# Mutating a minibinder against a DUF3060 protein

The target is a DUF3060 domain-containing protein from Mycobacteriaceae.

Target sequence: MPPGSTFSVSGTHKQVAVYCDECSVNVSGVSNTVEILGNCDTLTVSGVENAVTVDTAVKIGVSGFDNRVTYHSGEPDVSKSGNNNTVQQG

Starting binder sequence: NSDDEVAKILFGGLEIAAEIFLSKLETALKNKASEDEAERIMQSLFGHAAVASNAVKKSGNKKIIKEFQKFQERFKQRIKAIDYANQ

In silico complex, binder last:
């Protein structure tokens, strides 16, 4: 992935893996599973029951319901709104 | 007070956006050529939801908060129904 690029996942029940080097990733929809390998700049998740993993991120934003984001390392700047959204290190 | 008024305005804005865009979302999900449109619709809807949620929380008004929680549950259920219909 070129640095600075933006990748988007939209729809339902998609399973996507992407390599990221200072990219931005947007996830929008329902029940999507997204694995981001590498160092993300900005990760945005909007919707219902999305599951997203990332190695590192500078910023993580989550809105909606029942979304779960896991980052493996780093100290991202996290914002959450809506209900029952989780952002945690794992 | 002014925090209550802001909350009512932004909650109302989300209600209007939901009425307009949930039907559009259902159509976009059924049409493969519209995946970028579905993303834009989802981002817009949940952007409105975030702004409204923050304003409702800031109001501290228990009646507005309870009404917003009921709307959020209905909103989630409508989205899940659209998802089910596209299985």
């Amino acid at each position: 992935m070129p640095p600075g690029s933006t990748f988007s996942v939209s729809g339902t029940h998609k399973q996507v893996a992407v390599y990221c080097d200072e990219c931005s990733v947007n996830v929008s929809g329902v029940s999507n599973t997204v694995e981001i390998l590498g160092n993300c700049d900005t990760l945005t998740v909007s919707g219902v029951e999305n599951a997203v993993t990332v190695d590192t991120a500078v910023k993580i934003g989550v809105s909606g319901f029942d979304n779960r984001v896991t980052y493996h390392s780093g100290e991202p700047d996290v914002s959450k709104s809506g209900n029952n959204n989780t952002v945690q290190q794992g | 007070n002014s925090d209550d008024e802001v909350a009512k305005i932004l909650f109302g804005g989300l209600e209007i956006a939901a009425e307009i865009f949930l039907s559009k979302l259902e159509t976009a999900l059924k049409n493969k050529a519209s995946e970028d449109e579905a993303e834009r619709i989802m981002q817009s809807l949940f952007g409105h939801a975030a702004v409204a949620s923050n304003a409702v929380k800031k109001s501290g008004n228990k009646k507005i908060i309870k009404e917003f929680q009921k709307f959020q549950e209905r909103f989630k259920q409508r989205i899940k129904a659209i998802d089910y219909a596209n299985q």

Every structure and outcome here is a computed prediction, with no lab measurement behind it.

## E35P

The starting binder is the first template, the design each candidate must beat to replace it. What happens when its E35, in helix 2, becomes proline?

Predicted binding is weaker. The glutamate forms a salt bridge with target K14, whereas the proline candidate cannot be placed reliably on the target. Proline removes both the charge and a backbone hydrogen bond donor, so it may disturb the helix as well as the ion pair. The template keeps E35.

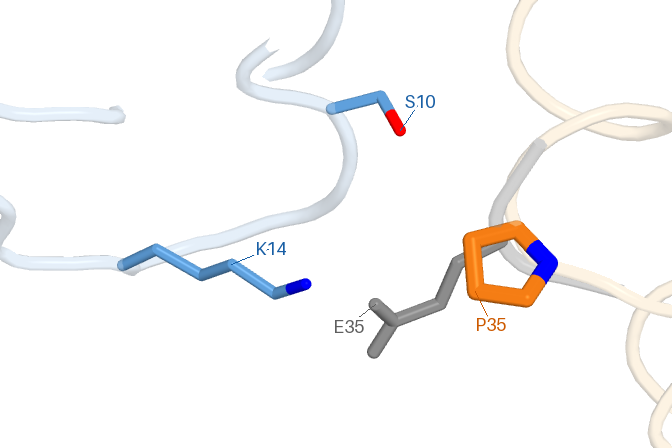
E35P beside target S10 and K14, with the old side chain in gray, the new one in orange and target residues in blue. These views use one predicted model apiece and draw its polar contacts as dashes; only those that persist from model to model count as bonds in the text.

## E35D

How does aspartate fare at the same position?

Computed binding is essentially unchanged. Although shorter, D35 still pairs with target K14, and it adds contact and a backbone hydrogen bond with target S10. Binder E39 also reaches target S28. These additions bring no clear advantage, so the template stays.

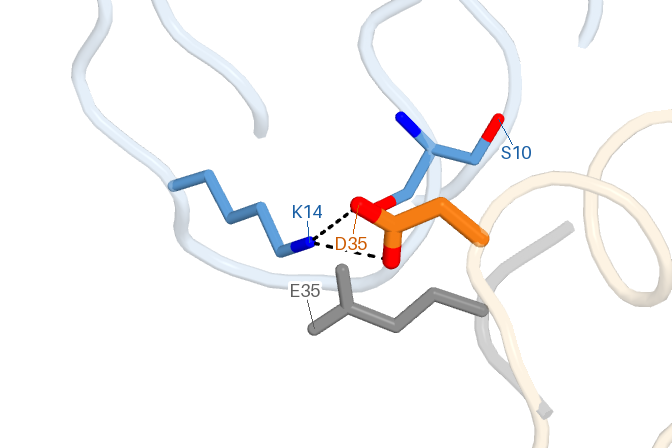
E35D with target S10 and K14.

## F75L

What if leucine replaces binder F75 in helix 3?

The candidate performs about as well as the template in silico. Either side chain rests against target F65, suggesting that this contact needs a hydrophobic partner but not necessarily a ring. The mutation is not kept.

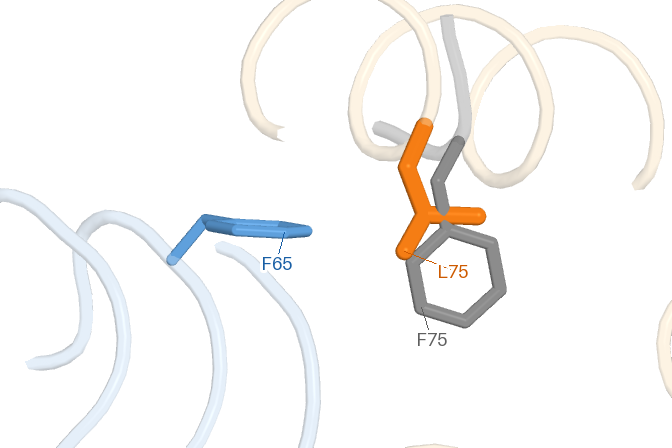
F75L next to target F65.

## D83F

Farther along helix 3, what comes of exchanging binder D83 for phenylalanine?

Predicted binding is much stronger. The aspartate hydrogen bonds to target H13 and touches V30, while the new ring spreads across target G11, T12, G29 and V30. Glycines leave their backbone exposed, and a flat ring probably covers these loops better than a small charged group can.

The whole binder also shifts. Its E35 now meets target S8 and S10, and its E39 moves from target S10 to N26. Binder M42 leaves target G29, and binder Q87 gives up a hydrogen bond to target H13. This candidate becomes the template.

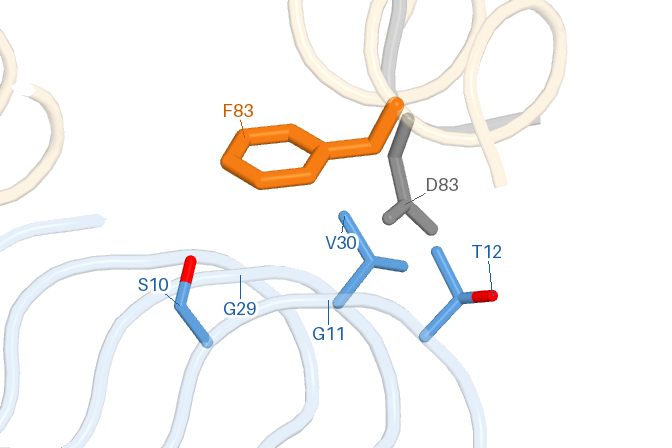
D83F with target S10, G11, T12, G29 and V30, the old binder overlaid on the new pose.

## F83T

With phenylalanine now at binder position 83, what does a switch to threonine do?

Computed binding goes down sharply. Of the target surface beneath the ring, threonine reaches only V30, and binder E35 and E39 lose their new contacts with target S8, S10 and N26. A short, branched side chain seems unable to span the loops. F83 stays.

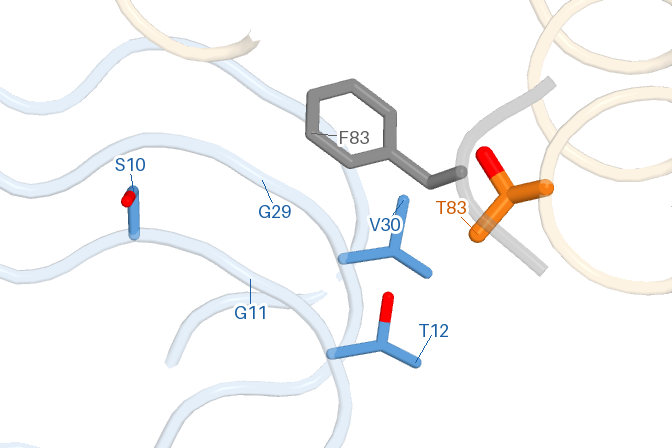
F83T facing target G11, T12, G29 and V30.

## F83N

And how does asparagine compare with the template's F83?

It underperforms in silico, though less severely than threonine. It too retains target V30 while letting go of G11, T12 and G29, and binder K80 slips off target V30. The small polar amide is probably a poor cover for this patch, and the mutation is dropped.

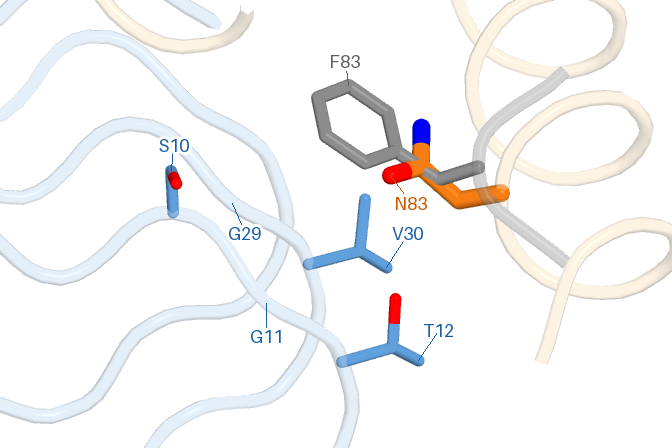
F83N near target G11, T12, G29 and V30.

## F83Y

What about tyrosine in place of binder F83?

Predicted binding holds level. Tyrosine lies over target G11, T12, G29 and V30 just as phenylalanine does. The ring appears to do the work, with the hydroxyl simply tolerated, and the template is unchanged.

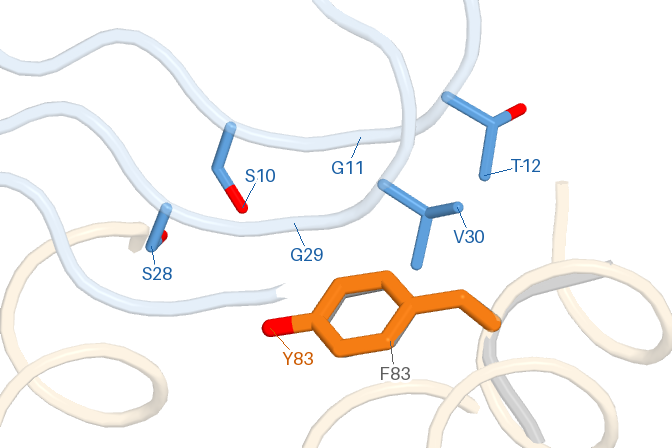
F83Y with target S10, G11, T12, S28, G29 and V30.

## E35S and Q43R

Back in helix 2, what follows when binder E35 becomes serine and Q43 becomes arginine?

The pair is computed to be neutral. Serine preserves the glutamate's contacts with target S8 and S10, and in this template there is no salt bridge at position 35 to lose. Binder position 43 stays peripheral, grazing target T44 and S46 as glutamine, or N26 and T44 as arginine. Neither mutation is carried forward.

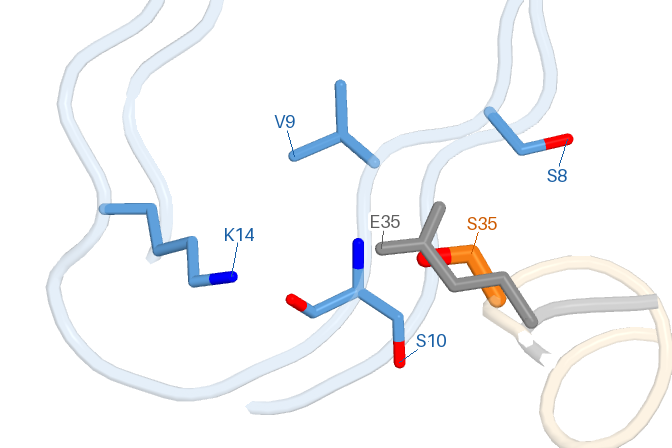
E35S alongside target S8, V9, S10 and K14.

## Y84F

What is the effect of removing the hydroxyl from binder Y84 in helix 3?

Computed binding stays about the same. Phenylalanine loses the hydrogen bond to target H13 but still sits against target T12, H13 and V30. Ring contact therefore seems to matter more here than that bond. The template retains Y84.

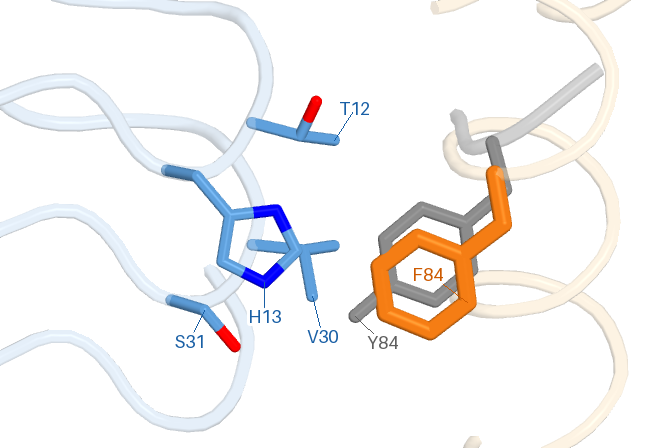
Y84F with target T12, H13, V30 and S31.

## F46L

How does the binder respond when its F46, in helix 2, becomes leucine?

It is predicted to bind about as tightly as before. Leucine maintains contact with target S46, S63 and G64 but falls short of G47 and F65. A smaller hydrophobic group apparently covers enough of this surface. With nothing gained, binder F46 remains.

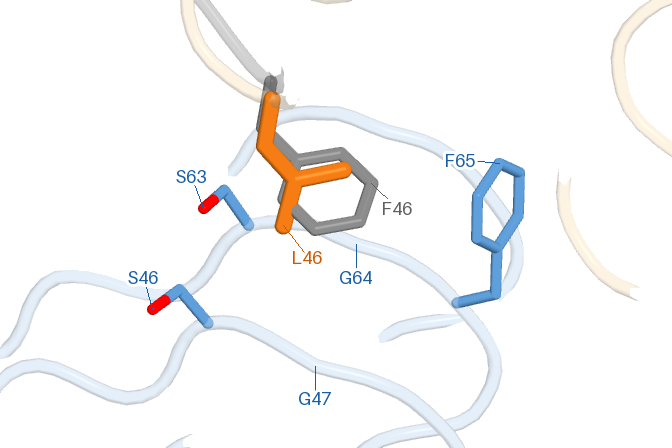
F46L among target S46, G47, S63, G64 and F65.

## F83H

Returning to helix 3, what does histidine do in place of binder F83?

This candidate roughly matches the template in silico. Histidine touches target G29 and V30 but not G11 or T12, so full coverage of the patch is evidently not required. What it shares with phenylalanine and tyrosine, unlike aspartate, threonine and asparagine, is an aromatic ring that reaches target G29. That may be the deciding feature. F83 is retained.

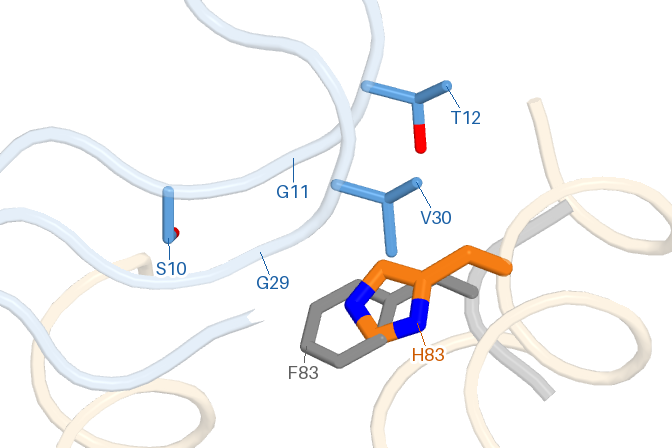
F83H beside target G11, T12, G29 and V30.

## I79D

What happens if binder I79, also in helix 3, becomes aspartate?

The mutation is computed to be highly unfavorable. Isoleucine leans against target V48, while the aspartate candidate yields no trustworthy arrangement of the complex. Burying a charge beside valine is a plausible cost, as is a less stable helix, but neither can be checked against contacts. The template keeps I79.

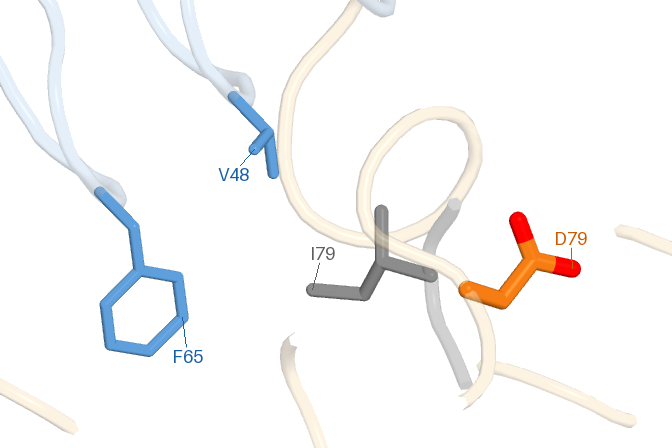
I79D with target V48 and F65, the candidate overlaid on the template's pose.

## S53Q

What results from lengthening binder S53, in helix 2, to glutamine?

Computed binding goes up substantially. Serine has no consistent contact with the target, whereas glutamine reaches target G82 and hydrogen bonds to its backbone. The longer side chain likely bridges a gap to this loop. Binder Q72 also gains a hydrogen bond to neighboring target N83, and binder Q87 meets target T12. S53Q joins D83F in the template.

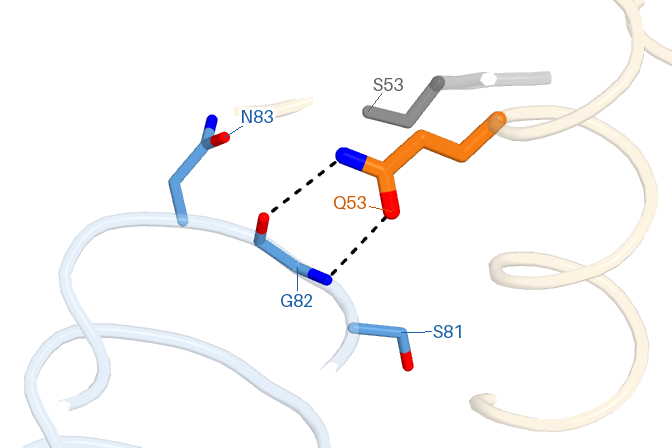
S53Q near target S81, G82 and N83.

## Q43H and Q87Y

How does a candidate fare with histidine for binder Q43, in helix 2, and tyrosine for the terminal Q87?

It is predicted to bind more weakly. Histidine loses the glutamine's faint contact with target T44 and S46, while tyrosine keeps target T12 and adds G11. These small differences do not explain the decline, and neither mutation is tested alone. Both are left behind.

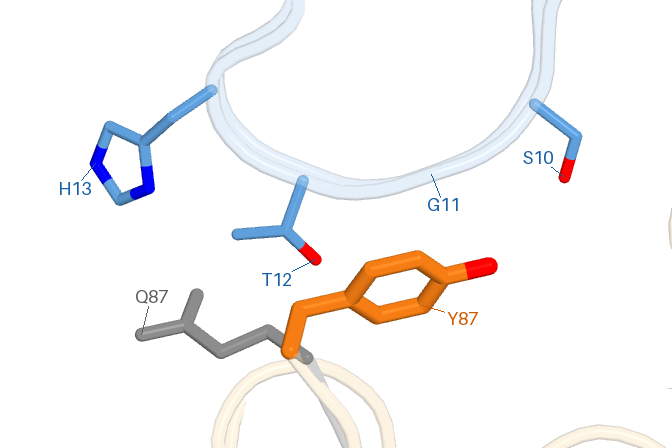
Q87Y with target S10, G11, T12 and H13.

## M42F and F75Y

What if binder M42, in helix 2, becomes phenylalanine while F75, in helix 3, becomes tyrosine?

Predicted binding is far weaker. Methionine lies against target S28, but the replacement ring settles on target S46 and G47, the very residues that binder F46 now loses. The template's salt bridge between binder E35 and target K14 also disappears. Binder Y75 still touches target F65.

Crowding between the rings at binder positions 42 and 46 is a reasonable guess, although the new hydroxyl at 75 could contribute. The template stands.

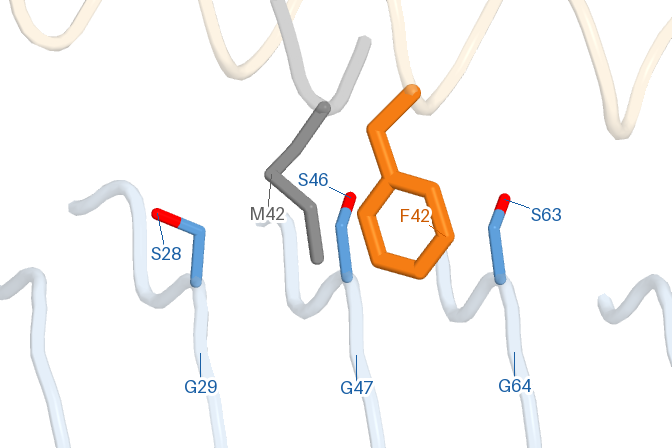
M42F among target S28, G29, S46, G47, S63 and G64.

## E35D and E39D

What comes of shortening both binder E35 and E39, a turn apart in helix 2, to aspartate?

The candidate outperforms the template in silico. D35 keeps the contacts with target V9 and S10 and the salt bridge to K14, adding contact with target S8 and a hydrogen bond to the S10 backbone. D39 still touches target N26, but trades its hydrogen bond there for bonds to the backbone of target V9 and S28 and to the S28 side chain.

Elsewhere, binder Q43 hydrogen bonds to target N26 and meets T44, and binder Y84 hydrogen bonds to target H13. Binder F46 loses target G47, and binder I79 loses target V48.

The shorter acids may fit more closely against this polar surface. E35D alone is neutral on the starting template, which hints at a role for E39D, but the backgrounds differ and the credit belongs to the pair. Both mutations are kept.

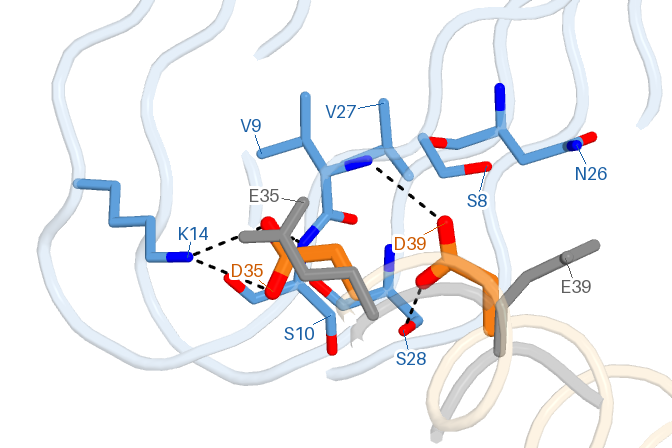
E35D and E39D with target S8, V9, S10, K14, N26, V27 and S28.

## D83F, S53Q, E35D and E39D together

The best design in the series carries these four mutations. It is predicted to bind far more tightly than the starting binder, and its interface is modelled with confidence.

Final binder sequence: NSDDEVAKILFGGLEIAAEIFLSKLETALKNKASDDEADRIMQSLFGHAAVAQNAVKKSGNKKIIKEFQKFQERFKQRIKAIFYANQ

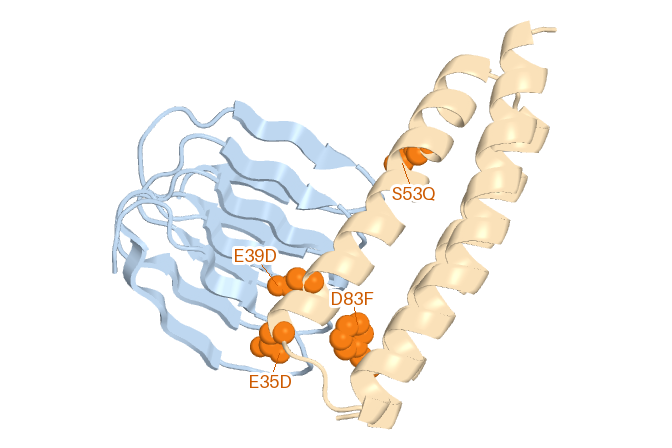
The whole final complex, with the target in pale blue, the binder in pale orange and side chains that differ from the start as orange spheres.

## What this target wants from a binder

In helix 3, the predictions favor an aromatic ring at binder position 83, over target G29 and V30. Phenylalanine, tyrosine and histidine serve about equally. A neighboring ring at 84 covers target T12, H13 and V30, with or without a hydroxyl, and either phenylalanine or leucine at 75 suits target F65. Binder K76 and K80 form salt bridges with target D66 and E49, respectively, though no candidate tests their importance.

In helix 2, the predictions favor paired aspartates at 35 and 39 and glutamine at 53, all of which hydrogen bond to the target's backbone. Between them, binder position 46 accepts phenylalanine or leucine against target S46, S63 and G64.

The predictions argue against proline at binder position 35, aspartate at 79, and aspartate, threonine or asparagine at 83. They also disfavor M42F with F75Y, and Q43H with Q87Y. Overall, they point to a binder that lays rings across the target's glycine-containing loops and offers its exposed backbone polar side chains of a fitting length.